Target, the stress-response A/B barrel domain-containing protein from Photorhabdus: MIRHILLLKFTPEIKEQQLMTIRDTAISMQYRINGISSVEWGGNVSSENKNKGFTHAITMTFDDHNAISSYLSHPVHDELKDLLIDSVDDIIVFDYEV

Starting antibody Fv: VH: QVQLQESGPGLVKPSETLSLTCTVSGFSVTSNEQHWVRQAPGKGLEWLGVIDHDGSTIYNTPFTSRLTISVDTSKNQFSLKLSSVTAADTAVYYCARQVLLYFDHWGQGTLVTVSS VL: EIVLTQSPDFQSVTPKEKVTITCRASQSVLSFLHWYQQKPDQSPKLLIKSISELASGIPSRFSGSGSGTDFTLTINSLEAEDAATYYCQQALLLPVTFGQGTKLEIK

Here is the predicted structure of the unmutated complex.
Amino acid sequence: MIRHILLLKFTPEIKEQQLMTIRDTAISMQYRINGISSVEWGGNVSSENKNKGFTHAITMTFDDHNAISSYLSHPVHDELKDLLIDSVDDIIVFDYEV
Amino acid sequence: QVQLQESGPGLVKPSETLSLTCTVSGFSVTSNEQHWVRQAPGKGLEWLGVIDHDGSTIYNTPFTSRLTISVDTSKNQFSLKLSSVTAADTAVYYCARQVLLYFDHWGQGTLVTVSS
Amino acid sequence: EIVLTQSPDFQSVTPKEKVTITCRASQSVLSFLHWYQQKPDQSPKLLIKSISELASGIPSRFSGSGSGTDFTLTINSLEAEDAATYYCQQALLLPVTFGQGTKLEIK
Repeated sequence: MIRHILLLKFTPEIKEQQLMTIRDTAISMQYRINGISSVEWGGNVSSENKNKGFTHAITMTFDDHNAISSYLSHPVHDELKDLLIDSVDDIIVFDYEV
Repeated sequence: QVQLQESGPGLVKPSETLSLTCTVSGFSVTSNEQHWVRQAPGKGLEWLGVIDHDGSTIYNTPFTSRLTISVDTSKNQFSLKLSSVTAADTAVYYCARQVLLYFDHWGQGTLVTVSS
Repeated sequence: EIVLTQSPDFQSVTPKEKVTITCRASQSVLSFLHWYQQKPDQSPKLLIKSISELASGIPSRFSGSGSGTDFTLTINSLEAEDAATYYCQQALLLPVTFGQGTKLEIK
């Protein structure tokens, strides 16, 4: 299994509706794309002040590398990217095997 | 400008195959999920099936044995074939484009009557 | 399959009145509940997307609300041109499903 993590730093102008659209679009992928076993969304709850302006995370669990390839070519992936381009100042992407 | 338009014969004989084409413009037929929906006279909307960016299809359960949806990327079209039709298949047939899990554009609809 | 149940099936309404249409889903659809307007002899038109976002060109007298399984379409001062059939829809889980429709007529 492969864990795919996005840490998100949003622009100051982001609105609650934009956040909910991004969240729900990401969550919907587990129902639309074969090989995604889970998608999680969360806001930072750490009190350590080490989040460096990244306030939210999307964590996806993929069955294998074929599932990642399928995700990268899926139109929903492009829809999510288009939502993020208008909303984020920075993204950290981190993948690891589980 | 995004546009979808259904075309095909308006009259089909019982037991024959209903065949429709949706021509799309303003976008690539492979950039979105494309749907067929029908509406019998005086009735509600009934989803028939979807074709995805890679040509894969999912059909509504009652139609799985009779329905074929396909795409022709060179013509920017997708199509519907419904075999073994009866009077119960008389309806207005719509094609629709999906964006973010909603149908943002619909064709104008075409009435197909199944009659002897 | 997700069943969408609208209420009422039919409503005869006076212009300028507030109209409320409900849609109940048999299970959560997240925020993916959409409303379409269909006037006689026309194709459906997207009215409200994602619970509460008005589609382009839709008058502000239309609004949507709700969450999870219970959703409402509101017309805050009915106009004669709003006489139509209204459908809720979800496409989160296949098969795509629509509510049975609510027909509004002007008294």

Antibody residues are marked heavy or light and numbered sequentially along each chain, not by an antibody scheme. All structures and binding outcomes described here came from computation, and none was measured.

The site was largely helical, with one stretch running from target Q17 to R32 and another around target H74, P75 and E79. In the starting design, the light chain covered the first stretch. Light S31 hydrogen-bonded to target D24, and light E53 to target Q17. Light F32 rested against target D24 and S28, light L92 against target S28 and Y31, and light L93 against the same tyrosine. Heavy E33 formed a salt bridge with target R32, which heavy L101 also contacted. In the second stretch, heavy H53 lay against target H74 and P75, while heavy L100 met target E79 through packing and a backbone hydrogen bond. Each mutant was made from, and compared with, the best design up to that point, called the working design.

Light L30F, in CDR-L1, gave a much poorer predicted binder. The leucine had only grazed target D24 and I27, and with phenylalanine the antibody could not be placed confidently on the target. A rigid aromatic ring may have been too bulky for the space beside this helix.

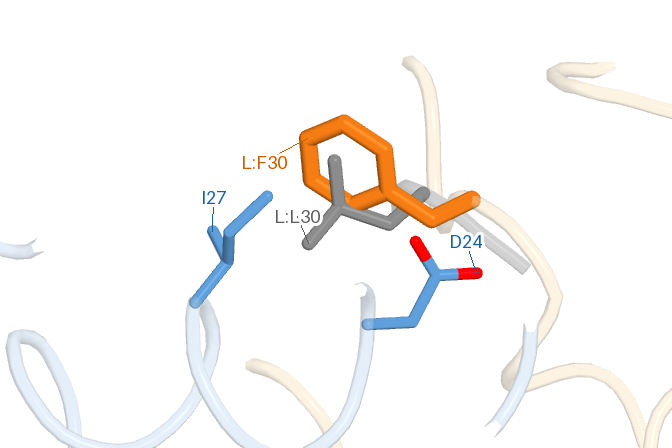
Light L30F is shown with target D24 and I27, with the old side chain in gray, the new one in orange and target residues in blue. Here and below, any dashes link polar atoms that lie close in one sampled model; only those that persist from model to model count as bonds in the text.

Heavy V99N in CDR-H3 and light L93W in CDR-L3 together made a far poorer predicted binder. Heavy V99 had been in marginal contact with target E79, and light L93 had leaned on target Y31. The mutant had no reliable modelled complex. Either a polar amide in place of valine or a large indole beside the tyrosine could have been responsible.

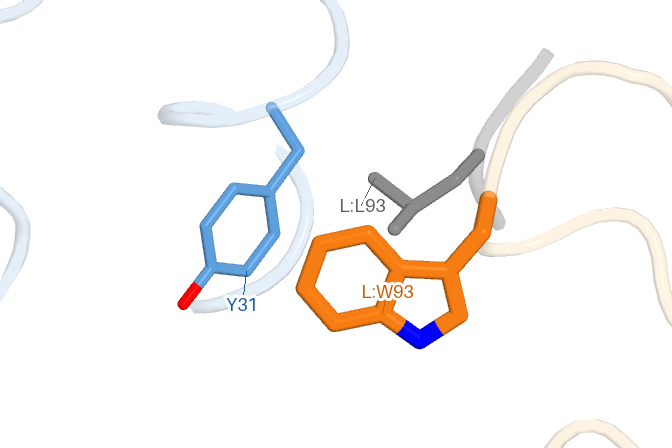
Light L93W is shown beside target Y31.

Heavy S31I, in CDR-H1, produced a poorer predicted binder. The serine had sat at the edge of the interface, just reaching target P75, and the mutant's placement was uncertain. A small polar residue may suit this edge better than a branched hydrophobic one, although so faint a contact explained little.

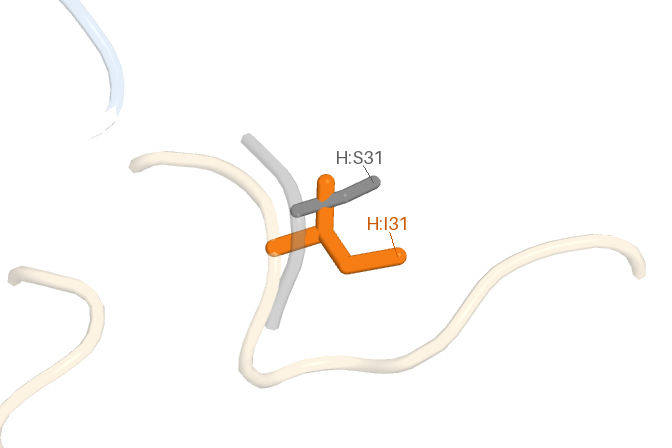
Heavy S31I is shown with no target residue near enough to be drawn.

With heavy H53F in CDR-H2 and heavy L100D in CDR-H3, the antibody was a much poorer predicted binder. The histidine had covered target H74 and P75, and the leucine had lain along target E79. No dependable structure emerged for the mutant. Aspartate would have brought a negative charge close to that glutamate, and phenylalanine would have removed the histidine's capacity to hydrogen-bond, but the two effects were not separated.

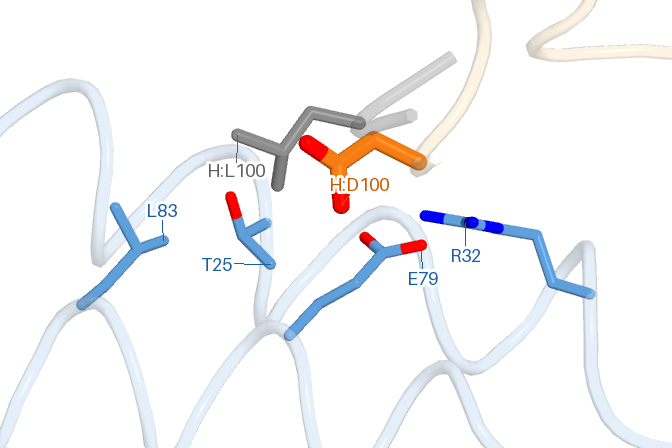
Heavy L100D is shown among target T25, R32, E79 and L83.

Pairing heavy L101D in CDR-H3 with light L30T yielded a far poorer predicted binder. Heavy L101 had contacted target R32, and light L30 had brushed target D24 and I27. An aspartate might in principle pair with the arginine, but no trustworthy complex supported this. Both mutations replaced leucine with a smaller, polar residue, so the loss of nonpolar surface was a possible cause.

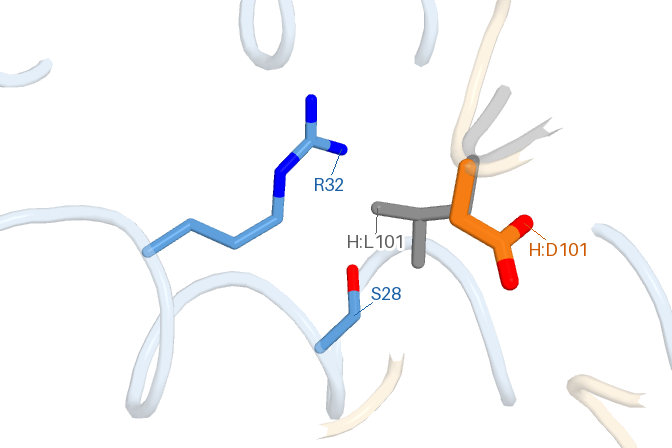
Heavy L101D is shown near target S28 and R32, with the mutant laid onto the earlier design's pose.

Heavy N32R, in CDR-H1, gave a better predicted binder. The asparagine had made no consistent contact with the target, whereas the arginine formed a salt bridge with target E79. Its length and positive charge probably let it engage a carboxylate that the short, neutral amide could not. This mutant became the working design.

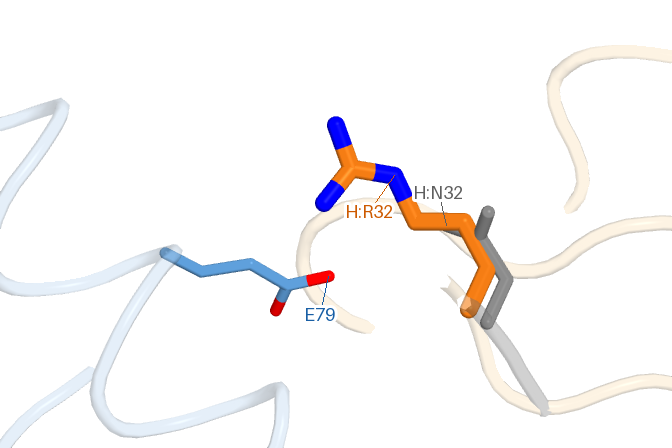
Heavy N32R is shown with target E79.

The mutant carrying heavy H53W and light L92W, the latter in CDR-L3, was a much poorer predicted binder. In the working design, heavy H53 hydrogen-bonded to the backbone of target S73 as well as contacting H74 and P75, and light L92 fitted against target S28 and Y31. With both tryptophans present, the binding arrangement was unresolved. Crowding at either position was plausible.

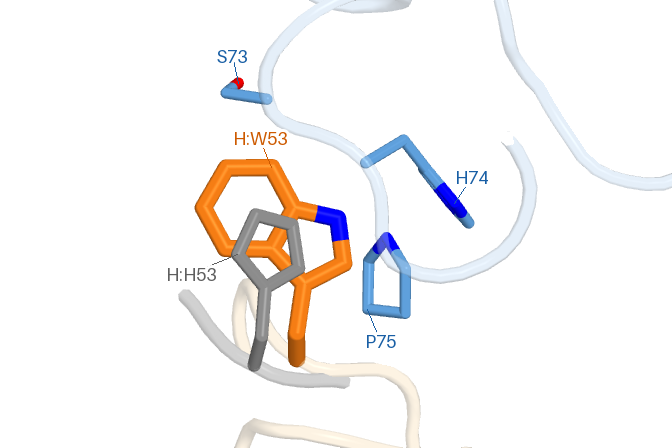
Heavy H53W is shown against target S73, H74 and P75.

Heavy E33I in CDR-H1, combined with light F32Y in CDR-L1, resulted in a far poorer predicted binder. The first mutation removed the carboxylate that had paired with target R32. The second added a hydroxyl to a ring already lying against target D24 and S28. The mutant could not be positioned with confidence, and this comparison did not distinguish the lost charge from the enlarged side chain.

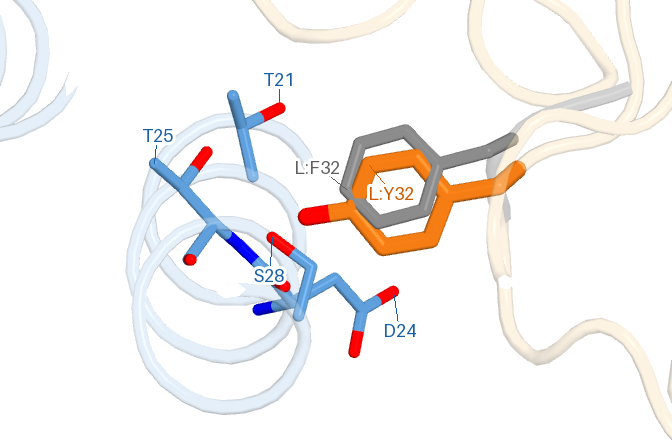
Light F32Y is shown with target T21, D24, T25 and S28.

Introducing heavy H53A and heavy L101N made the antibody a much poorer predicted binder. Alanine lacked the ring that had bonded to the target S73 backbone and covered H74 and P75. Asparagine replaced a leucine that, in this working design, only skimmed target S28 and R32. No credible complex was obtained. The histidine had more interactions to lose, but neither mutation was tested alone.

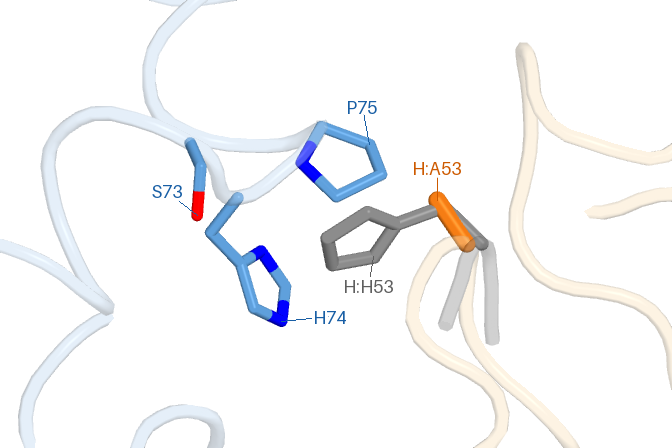
Heavy H53A is shown beside target S73, H74 and P75.

Heavy D52T in CDR-H2 and light L94S in CDR-L3 gave a comparable predicted binder, and the working design was kept. Heavy D52 had touched and hydrogen-bonded to target H74, and light L94 had rested against target R32. Neither replacement held a steady contact, and the hydrogen bonds from heavy Q98 and the light A91 backbone to target R32 also disappeared. The contacts did not explain why these losses were tolerated.

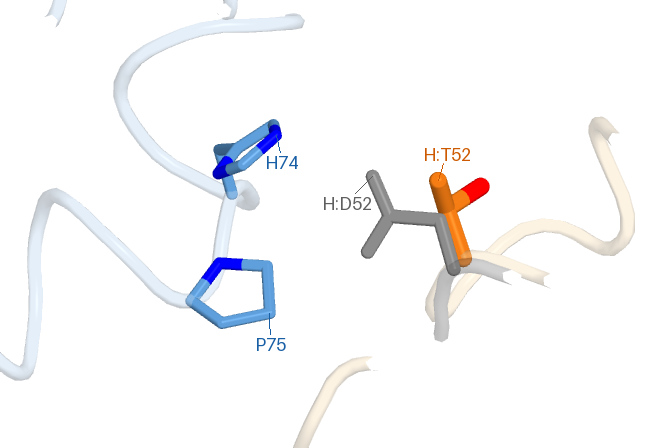
Heavy D52T is shown with target H74 and P75.

Heavy R32F together with light F32I produced a better predicted binder, and both mutations were carried forward. At heavy position 32, the salt bridge to target E79 gave way to glancing contacts with target P75 and E79. Light I32 stayed against target D24 but lacked the phenylalanine's contact with target S28. The gain was not evident from these contacts, and this mutant alone could not assign it to either mutation.

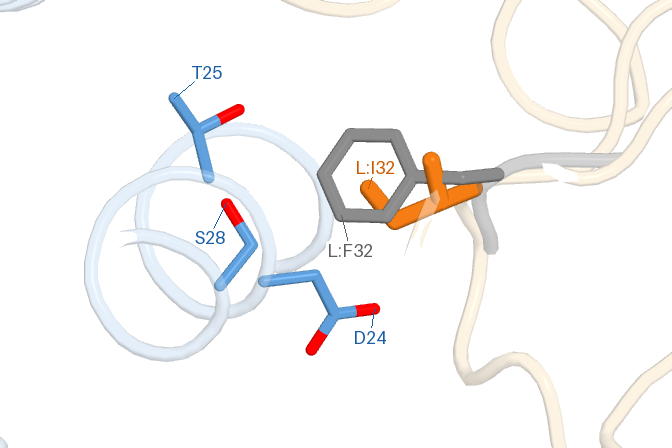
Light F32I is shown with target D24, T25 and S28.

Heavy E33I with light A91V, in CDR-L3, left predicted binding about the same, and neither was retained. Heavy E33 had formed a salt bridge with target R32 and a hydrogen bond with target H74, whereas the isoleucine only grazed target H74 and V76. Heavy Q98 also lost its bond to target R32. Light V91 preserved the backbone hydrogen bond to that arginine, an interaction that needs no particular side chain. The salt bridge therefore appeared dispensable, at least in this combination.

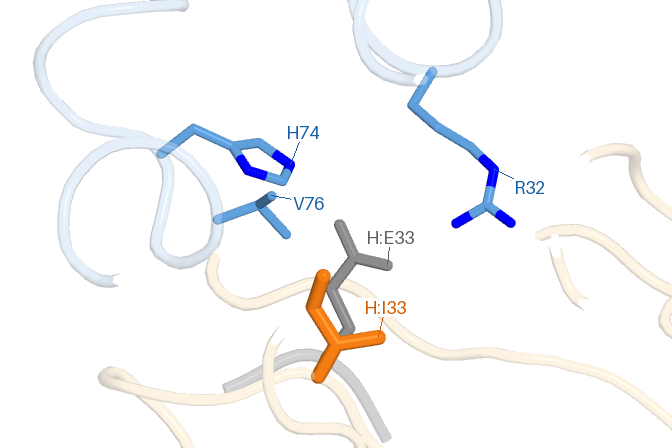
Heavy E33I is shown among target R32, H74 and V76.

Heavy V99I yielded a similar predicted binder and was not adopted. The extra carbon turned a marginal contact with target E79 into fuller packing, and heavy L101 settled against target R32. Additional nonpolar contact with these flexible, charged side chains seemed to offer little.

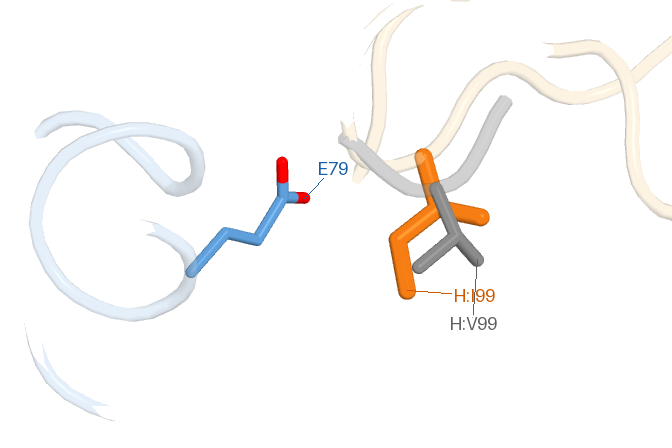
Heavy V99I is shown next to target E79.

Heavy F32R gave a better predicted binder and entered the working design. Arginine restored the salt bridge with target E79, which the phenylalanine had only brushed, and light S31 gained packing against target D24. Charge pairing was again the likely benefit. The design now differed from the earlier heavy N32R mutant only by light F32I and had improved twice since then. This implied that isoleucine was favorable at light position 32, perhaps because it fitted against the helix more easily than a ring.

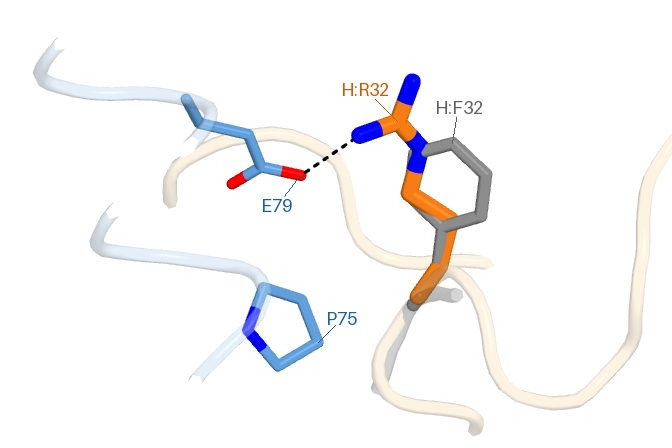
Heavy F32R is shown with target P75 and E79.

With light L94H, the antibody was a poorer predicted binder, so the leucine stayed. Both side chains lay against target R32, but in the mutant light S31 lost its packing against target D24. A polar ring may have matched the arginine's aliphatic stem less well or shifted the light chain. Polarity alone was an unlikely explanation, since serine had been tolerated here alongside heavy D52T.

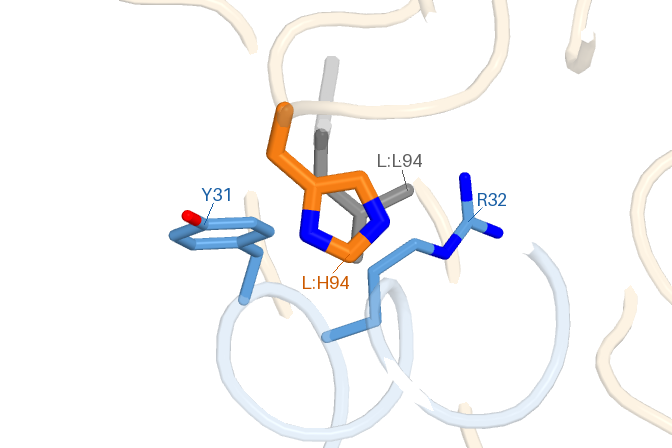
Light L94H is shown beside target Y31 and R32.

Heavy R32N combined with light S50H, in CDR-L2, made a better predicted binder, and both were kept. Heavy N32 gave up the salt bridge and only just reached target P75 and E79. Light S50 had skimmed target M20 and T21, whereas the histidine sat against T21 and made a backbone hydrogen bond with target Q17. Heavy H53 also regained its bond to the target S73 backbone. The new contacts may have outweighed the lost charge pair, although light S50H was never tested alone.

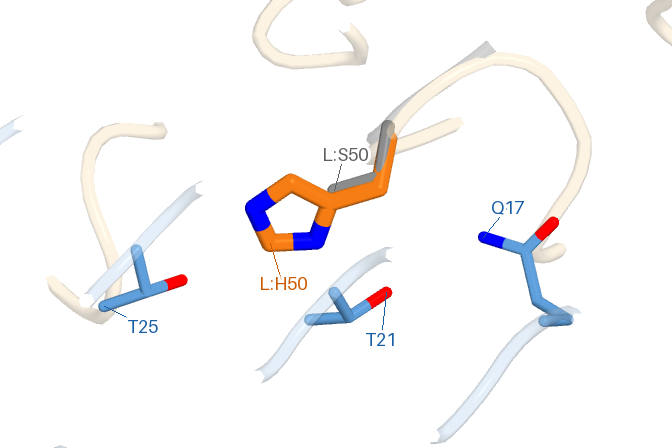
Light S50H is shown with target Q17, T21 and T25.

That mutant was the best design overall: VH: QVQLQESGPGLVKPSETLSLTCTVSGFSVTSNEQHWVRQAPGKGLEWLGVIDHDGSTIYNTPFTSRLTISVDTSKNQFSLKLSSVTAADTAVYYCARQVLLYFDHWGQGTLVTVSS VL: EIVLTQSPDFQSVTPKEKVTITCRASQSVLSILHWYQQKPDQSPKLLIKHISELASGIPSRFSGSGSGTDFTLTINSLEAEDAATYYCQQALLLPVTFGQGTKLEIK

It was a far better predicted binder than the starting design, and its interface was modelled with confidence. It differed from the start only by light F32I and light S50H, because heavy position 32 had returned to asparagine.

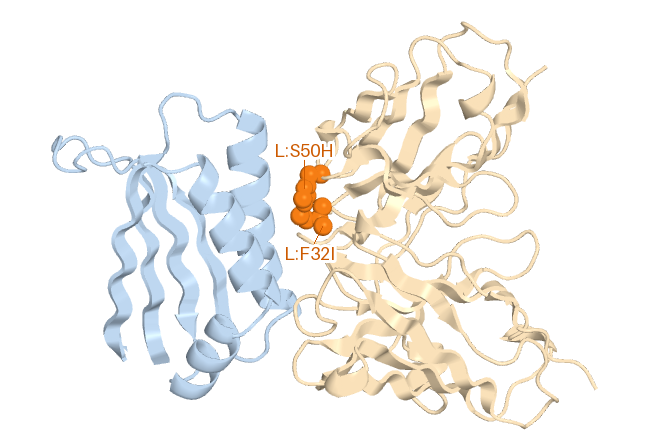
The whole final complex is shown with the target in pale blue, the binder in pale orange and the side chains that differ from the start as orange spheres.

Taken together, the predictions favored a light chain that met the helix from target Q17 to R32 with medium-sized aliphatic side chains. Light L30 and I32 lay at target D24, and light L92, L93 and L94 ran along target S28, Y31 and R32. Polar residues complemented them, with light S31 bonding to target D24 and light H50, S52 and E53 gathered around target Q17 and T21, while light I51 covered target M20. On the heavy chain, the favored designs kept H53 against target S73 to P75, L100 against target E79, and a leucine at heavy position 101. Heavy E33, D52 and Q98 supplied polar partners for target R32 and H74, though some mutants lost these contacts at little predicted cost. Arginine at heavy position 32 paired with target E79 and helped both times it was introduced alone, but the best design did without it.

The predictions disfavored phenylalanine at light position 30, histidine at light position 94 and isoleucine at heavy position 31. On the less specific evidence of paired mutations, they also argued against tryptophan at light positions 92 and 93, tyrosine at light position 32, replacement of heavy H53, and small polar or acidic residues at heavy positions 99 to 101.